The target is a DM2 domain-containing protein from a candidate division WOR-3 bacterium, or possibly one domain of that protein. Its binding site is largely helical, with loops at the edges, and combines methionines, tryptophans and other hydrophobic residues with several basic side chains.

Target sequence: MPRGQALMNRTVKLTEAMQPVFGPGKTIKVRDINKKLWAYIKKHKLMSGEGPLMKRTIKLTPELQALMGKKVSVKVGEMMKLLWKYINANKLF

Starting nanobody (VHH) sequence: DVQLVESGGGLVQPGGSLRLSCAASESISIFFYMAWYRQGPGEQRELVAVILFNGDTDYADSVKGRFTISRDNAKNMVYLLMSNLRPEDTAVYYCNRDRDGPWGQGTQVTVSS

Predicted starting complex, target first:
């Protein structure tokens, strides 16, 4: 395996709270995170609003609230910051 | 969906430099990572460089020390600075955030002997 793929093959540990979004395993590879997150958002029809994505919001399911905070919704532009905050606070990467 | 448009390719001599640009139609901060890939003639597409939301980077061994990935979140841009180019770097270069696509047209880099 080429060494240049190390970061994309590196894993993020999954808490139980993350499994409904990212899958049932104990880890997920970096390369799969974008697809899983955005597939969950699409499947559950969580994006609201029109126009540019940064003016839109993501409705937080109870599963996303466990990761991003007890809010009805978050701005699309804040979602990744909140996810990284959760990952760092729980030492998952 | 966010459109990604690659540019900055061209014909260069061995040892030369190019900077590729990836213009995103929306903020790239919505992605856990952004990456550059390339596909040479008759080859499979391969990862070249990756940058995570937190700023961490990594590179294919064949380009490490010669290529640098960077981004400008305010401008929705991802860059690939390529130095000391070699004929084997000849390929179409793509930026992407999901290996399953969709893929853009890419930008051709040709390193002539």
């Amino acid at each position: 395996m080429p060494r240049g793929q190390a970061l994309m093959n590196r894993t993020v540990k999954l808490t139980e709270a993350m499994q409904p979004v990212f899958g049932p395993g104990k880890t997920i590879k970096v390369r799969d995170i974008n697809k899983k997150l955005w597939a969950y958002i699409k499947k559950h029809k969580l994006m609201s609003g029109e126009g540019p994505l940064m003016k839109r919001t993501i409705k937080l399911t109870p599963e996303l609230q466990a990761l991003m905070g007890k809010k009805v919704s978050v701005k699309v532009g804040e979602m990744m910051k909140l996810l990284w905050k959760y990952i760092n606070a729980n030492k998952l990467f | 969906d966010v459109q990604l448009v690659e540019s900055g390719g061209g014909l260069v001599q061995p040892g030369g430099s190019l900077r590729l640009s990836c213009a995103a139609s929306e903020s790239i901060s919505i992605f856990f990572y952004m990456a550059w890939y390339r596909q040479g003639p008759g080859e499979q597409r391969e990862l070249v460089a990756v940058i995570l939301f937190n700023g961490d980077t990594d590179y294919a061994d064949s380009v490490k020390g010669r290529f640098t990935i960077s981004r400008d979140n305010a401008k929705n841009m991802v860059y690939l600075l390529m130095s000391n180019l070699r004929p084997e770097d000849t390929a179409v270069y793509y930026c992407n955030r999901d290996r399953d696509g969709p893929w853009g047209q890419g930008t051709q880099v040709t390193v002539s002997s």

Residues are numbered sequentially along each chain. All structures are computed, and every outcome reflects a predicted interface score, with no affinity measured.

At the start, the binder's CDR1 lies against target residues from V30 to W38 and reaches M80, W84 and I87. CDR2 meets target L7, M8 and the surface around W84, while CDR3 approaches target R31, N34 and K35. Each trial makes substitutions in the working design, the best so far, and is compared with it.

Trial 1 combines Y33→T in CDR1 with T57→Q in CDR2 and ranks far worse. Binder Y33 packs against target M8, V30, R31 and N34, with hydrogen bonds to the R31 backbone and, through its own backbone, to N34. Binder T57 only grazes target L7. The variant has no reliable pose. Losing the ring is the likelier cause, although the substitutions are not separated.

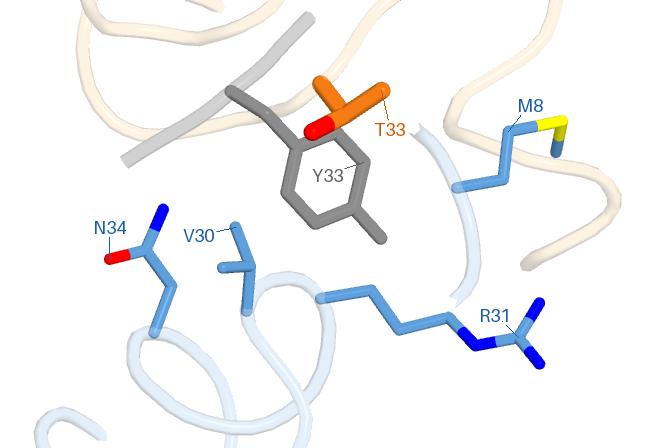
Y33→T beside target M8, V30, R31 and N34, with the old side chain gray, the new one orange and target residues blue. Throughout, dashed lines are the polar contacts of just the one model drawn; a bond that most other predictions lack is treated as absent in the text.

Trial 2 makes F31→Y in CDR1, and the modelled interaction gets stronger. The phenylalanine packs on target N34, whereas the tyrosine reaches W38 as well. The added hydroxyl lengthens the side chain and may suit a spot bordered by both an amide and an indole. This variant becomes the working design.

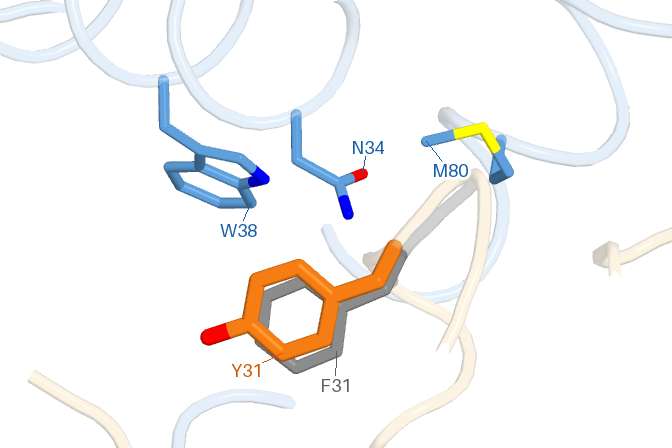
F31→Y with target N34, W38 and M80.

Trial 3, with Y33→K and F53→R, scores far below the working design. No dependable pose emerges to show what replaces the contacts of binder Y33 or the packing of binder F53 on target M80, K81 and W84. Both substitutions exchange a ring for a positive charge near a basic target residue, R31 or K81, so lost packing and repulsion are both plausible.

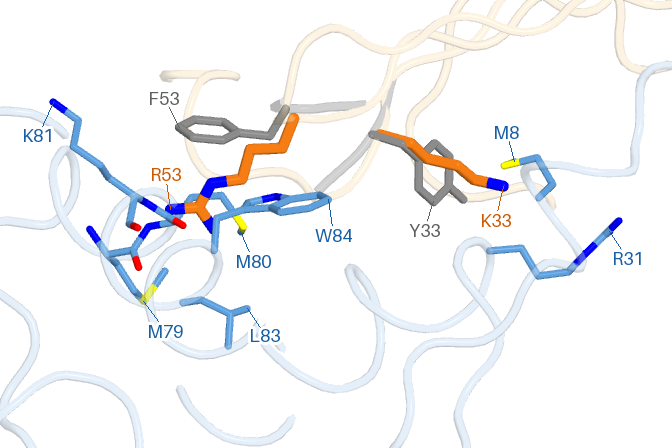
Y33→K and F53→R laid onto the earlier design's pose, with target residues including M8, R31, M80, K81 and W84.

Trial 4 pairs F32→Y with R97→S in CDR3 and is far inferior by the score. Like the phenylalanine, binder Y32 sits among target V30, I33, M80, W84 and I87. Positions 32 and 97 both keep their backbone hydrogen bonds to target N34, but binder Y31 loses W38. A hydroxyl may be costly in such hydrophobic surroundings, though these modest contact changes do not establish which substitution is responsible.

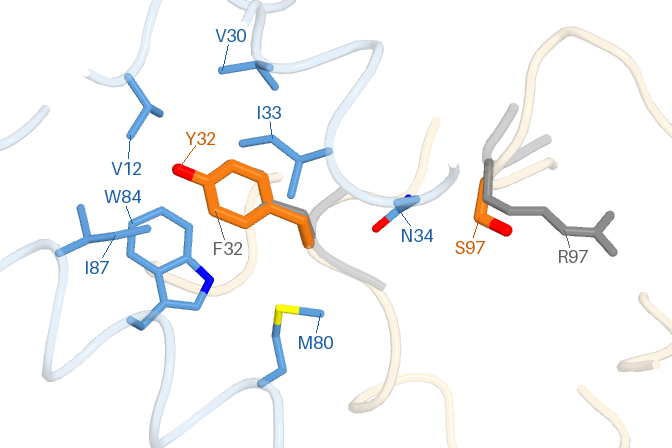
F32→Y and R97→S, with target residues including V30, I33, N34, M80, W84 and I87.

Trial 5 introduces Y33→F and T57→I, and the score is essentially unchanged. Binder F33 retains the packing on target M8, V30, R31 and N34 but lacks the hydrogen bond to the R31 backbone. Position 57 remains marginal to target L7. The ring therefore appears to matter more than its hydroxyl. The working design keeps Y33 and T57.

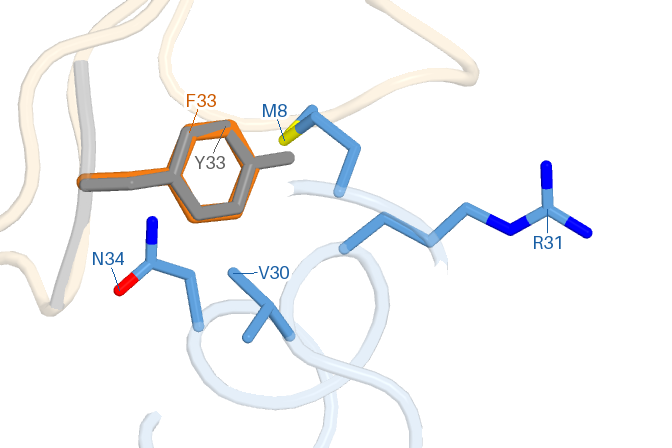
Y33→F with target M8, V30, R31 and N34.

In trial 6, D58→F and Y59→F in CDR2 make the modelled interaction much weaker. Binder D58 packs on target L7 and hydrogen-bonds to its backbone, and phenylalanine preserves only the packing. Position 59 has little contact with target G4 either way, while binder framework residue L47 loses target Q5. The result suggests that a ring cannot replace the polar link to the target's main chain.

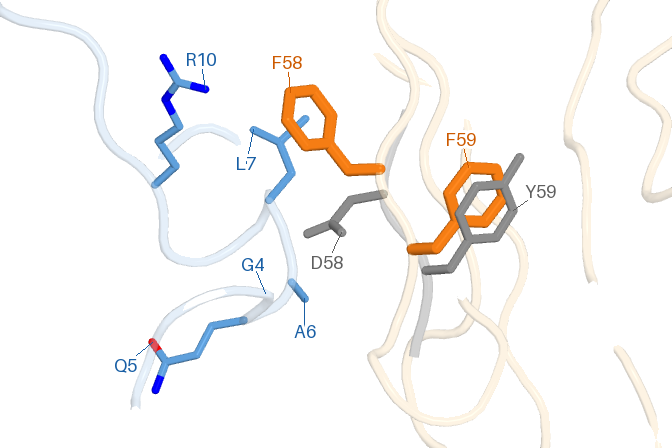
D58→F and Y59→F with target G4, Q5, A6, L7 and R10.

Trial 7 makes Y33→H alone, which ranks far worse. Histidine keeps contact with target M8 and R31 and gains a side-chain hydrogen bond to N34. It gives up the tyrosine's packing on V30 and N34 and the bond to the R31 backbone. Since phenylalanine manages without that bond, the smaller, more polar ring probably covers this surface too poorly.

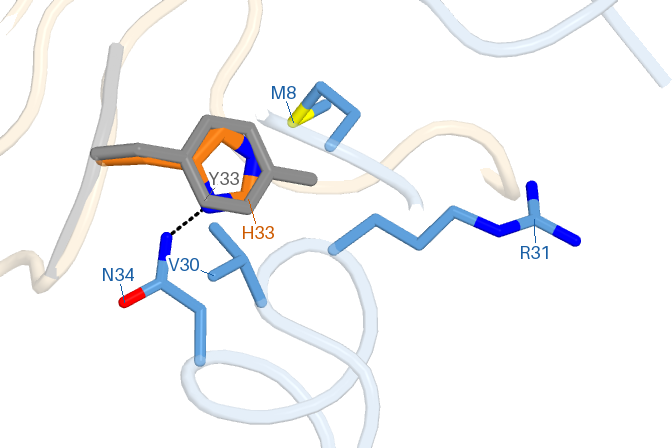
Y33→H with target M8, V30, R31 and N34.

Trial 8, L52→M in CDR2, scores below the working design. Leucine packs on target L7, W84 and F93, and methionine keeps these partners while adding V30. The contacts alone do not explain the decline. A compact, branched side chain may fit this hydrophobic patch at less cost than a flexible one.

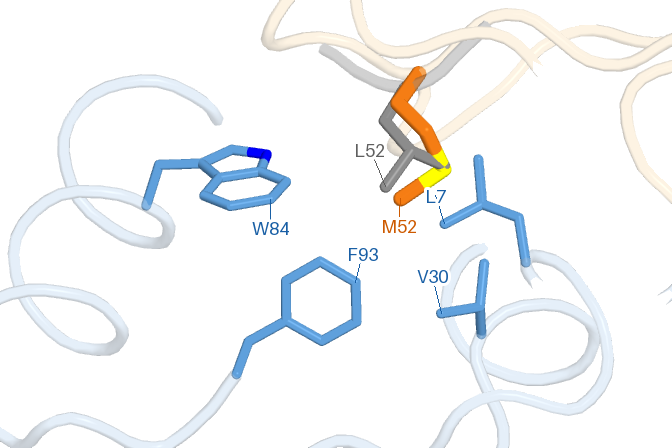
L52→M with target L7, V30, W84 and F93.

With Y31→W and D58→T, trial 9 is much inferior by the score. Tryptophan meets target N34 and W38 just as tyrosine does. Threonine still packs on target L7 but loses the aspartate's hydrogen bond to its backbone. That loss recurs from trial 6, which points to position 58, although the bulk of binder W31 may also contribute.

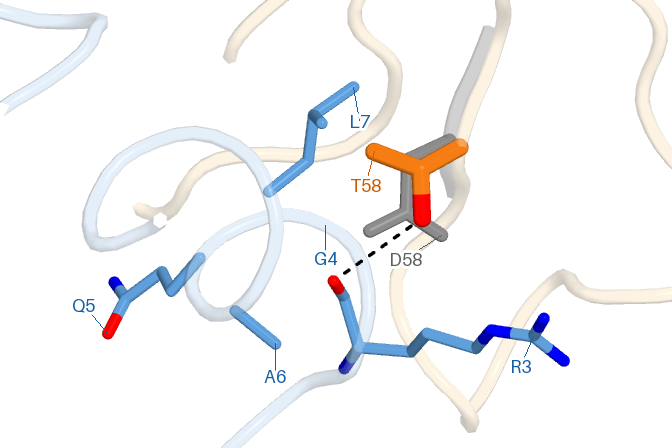
D58→T with target R3, G4, Q5, A6 and L7.

Trial 10 makes L52→W, and the modelled interaction weakens sharply. The tryptophan keeps target F93 but exchanges L7 and W84 for R10 and V30, and the pose shifts. Binder F32 gains target V12 and F93, and binder L47 gains G4, while binder E26 loses its hold on target P52 and L53. The indole seems too large for the space that leucine occupies.

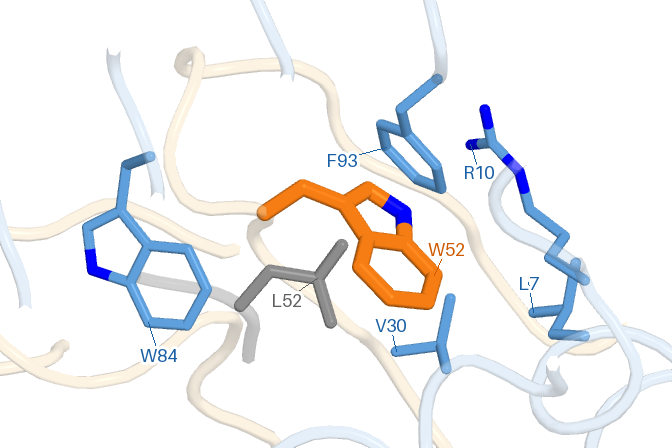
L52→W with target L7, R10, V30, W84 and F93.

Trial 11 combines F53→L with R99→K in CDR3 and ranks worse. Leucine retains target M80 and W84 but misses K81. Binder R99 lies against the like-charged target R31 and forms a salt bridge with target D32, whereas lysine loses the bridge and hardly reaches R31. Binder K64 also comes close to target R3, another pairing of positive charges. Any of these changes could contribute.

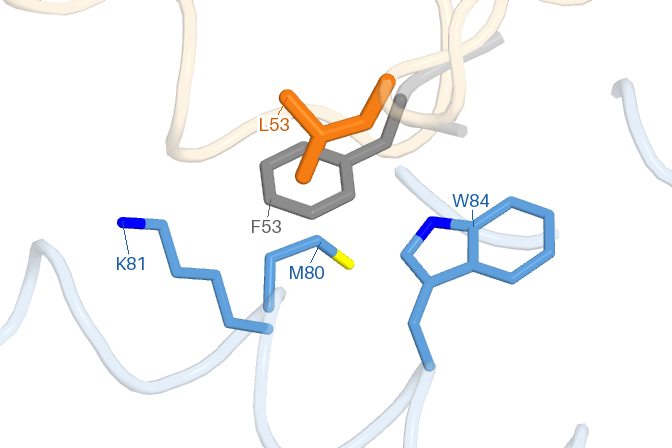
F53→L with target M80, K81 and W84.

Trial 12, with V50→P and F53→Y in CDR2, is superior by the score. Proline packs on target L7 and M8 as valine does, and tyrosine keeps the phenylalanine's contacts with M80, K81 and W84. Binder L52 loses target W84, so the contacts offer no clear reason for the gain. Proline may restrain the backbone, or the hydroxyl may suit the neighborhood of target K81. Both substitutions enter the working design.

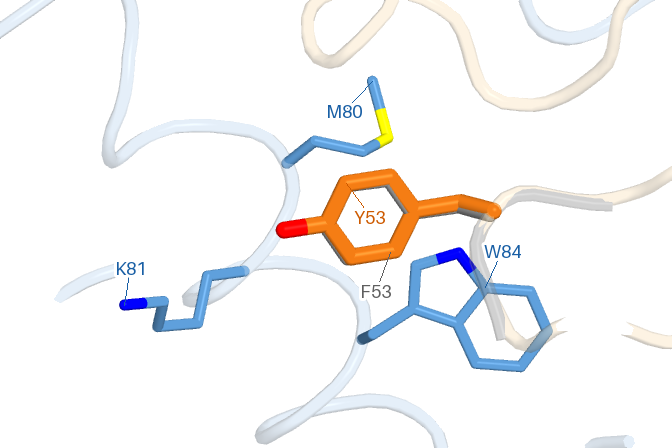
F53→Y with target M80, K81 and W84.

Trial 13 makes F32→N and Y33→Q and scores far below the working design. Binder N32 gains hydrogen bonds to target W84 and the V30 backbone but no longer packs on V30, I33 or I87. Binder Q33 keeps target M8 and R31 but loses V30 and N34. Nearby, binder I30 trades target W38 for N34 and V76, and binder Y31 loses N34. The new polar bonds apparently cannot compensate for the missing rings.

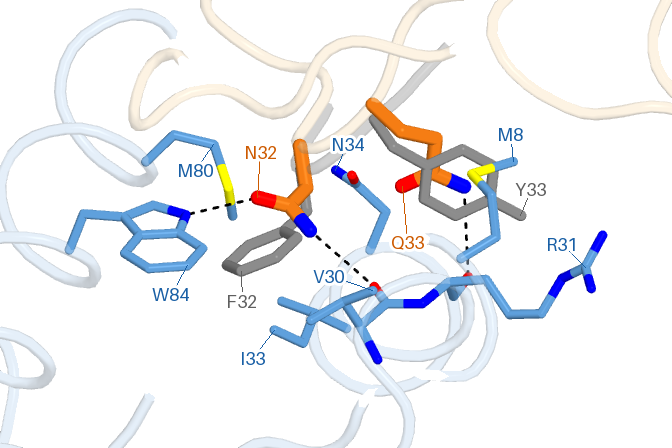
F32→N and Y33→Q with target M8, V30, R31, I33, N34, M80 and W84.

In trial 14, Y31→H and L52→T leave the modelled interaction far weaker. Histidine touches target N34 but not W38, the contact gained in trial 2. Threonine keeps target L7 and exchanges F93 for W84, and binder Y33 loses its bond to the target R31 backbone. Both replacements are smaller and more polar, and either may leave hydrophobic surface poorly covered.

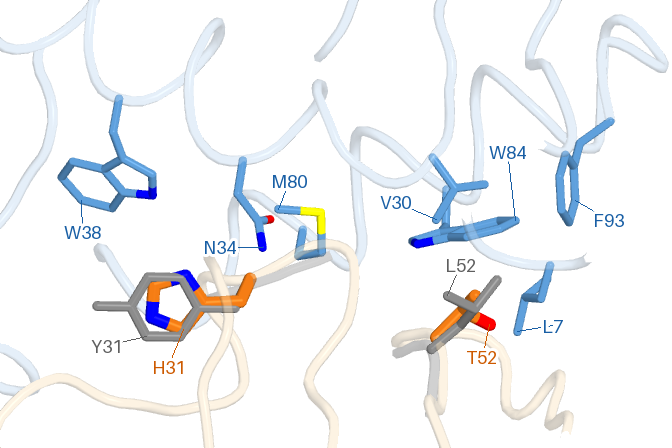
L52→T and Y31→H, with target residues including L7, N34, W38, W84 and F93.

Trial 15 introduces F32→S and Y33→S and ranks far worse. The variant cannot be placed on the target with confidence. Serines are too short to reproduce the packing of binder F32 around target I33, M80 and W84, or of binder Y33 between target M8 and N34. As in trial 13, these adjacent rings appear to anchor the complex.

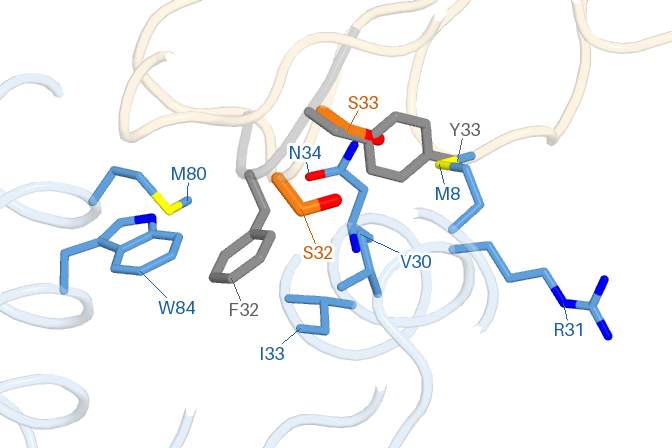
F32→S and Y33→S laid onto the earlier design's pose, with target M8, V30, R31, I33, N34, M80 and W84.

Trial 16 couples Y33→H with N54→D in CDR2 and is far inferior by the score. Histidine again bonds to target N34 while losing the tyrosine's broader packing. Binder N54 rests on target W84, but aspartate has no persistent contact. Because Y33→H alone causes a large decline in trial 7, the effect of the aspartate remains uncertain.

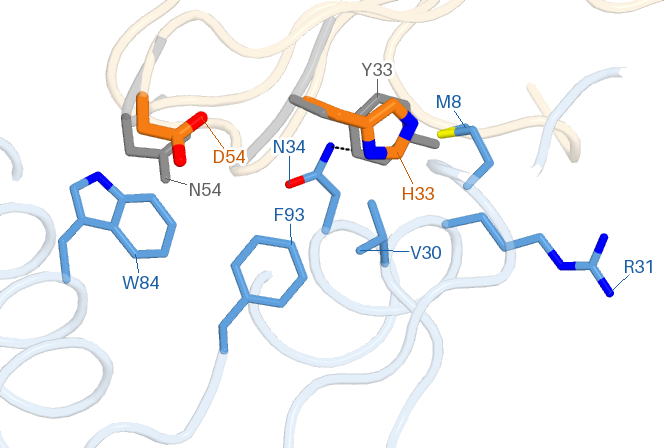
Y33→H and N54→D with target M8, V30, R31, N34, W84 and F93.

Trial 17 makes R99→I and G101→S in CDR3, and the modelled interaction gets much stronger. Binder R99 sits near the positive target R31, while isoleucine packs on N34 and W38. Position 101 has no lasting target contact before or after. Binder I30 gains target V76 and binder L52 gains V30 and W84, although binder D100 loses its salt bridge with target K35. Replacing repulsion with nonpolar packing is the likeliest explanation, but an indirect effect of serine is possible. Both substitutions are kept.

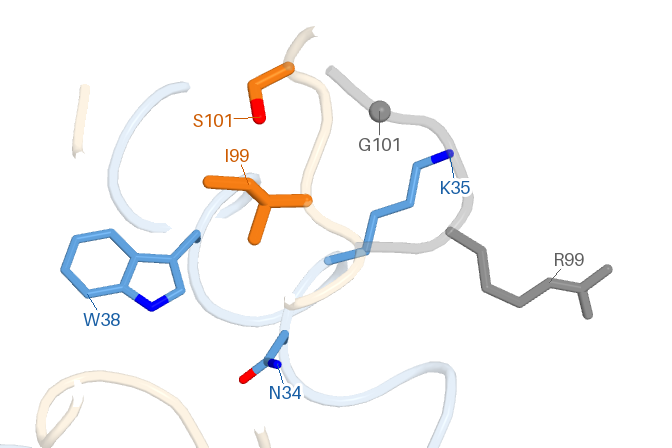
R99→I and G101→S with target N34, K35 and W38, the old binder laid onto the new pose.

The trial 17 variant is the best design overall. It carries F31→Y, V50→P, F53→Y, R99→I and G101→S, has a confidently predicted interface and ranks far better than the start.

Final sequence: DVQLVESGGGLVQPGGSLRLSCAASESISIYFYMAWYRQGPGEQRELVAPILYNGDTDYADSVKGRFTISRDNAKNMVYLLMSNLRPEDTAVYYCNRDIDSPWGQGTQVTVSS

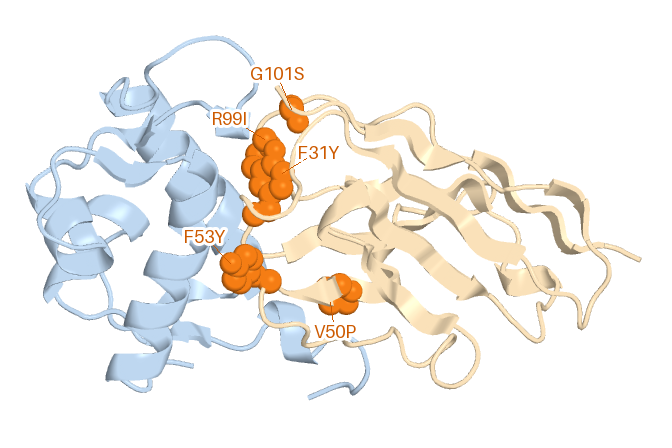
The whole final complex, with the target pale blue, the binder pale orange and side chains that differ from the start as orange spheres.

For this target, the predictions favor an aromatic core in the binder's CDR1. Phenylalanine at 32 occupies the hydrophobic site formed by target V30, I33, M80, W84 and I87. Position 33 calls for tyrosine or phenylalanine across target M8, V30, R31 and N34, and tyrosine at 31 extends the interface to target W38.

In CDR2, they favor leucine at 52 against target L7, W84 and F93, and an aspartate at 58 that can hydrogen-bond to the target backbone at A6 and L7. Proline at 50, on target M8, and tyrosine at 53, over M80, K81 and W84, are supported as a pair. In CDR3, the preferred combination is a nonpolar isoleucine at 99, against target N34 and W38, with serine at 101.

The predictions argue against small or more polar replacements for the binder's rings at 32 and 33, and against a longer or bulkier residue at 52. Less directly, they disfavor losing the hydrogen bond from 58 or placing positive charge near target R31 and K81. Added hydrogen bonds do not make up for lost hydrophobic packing in these models.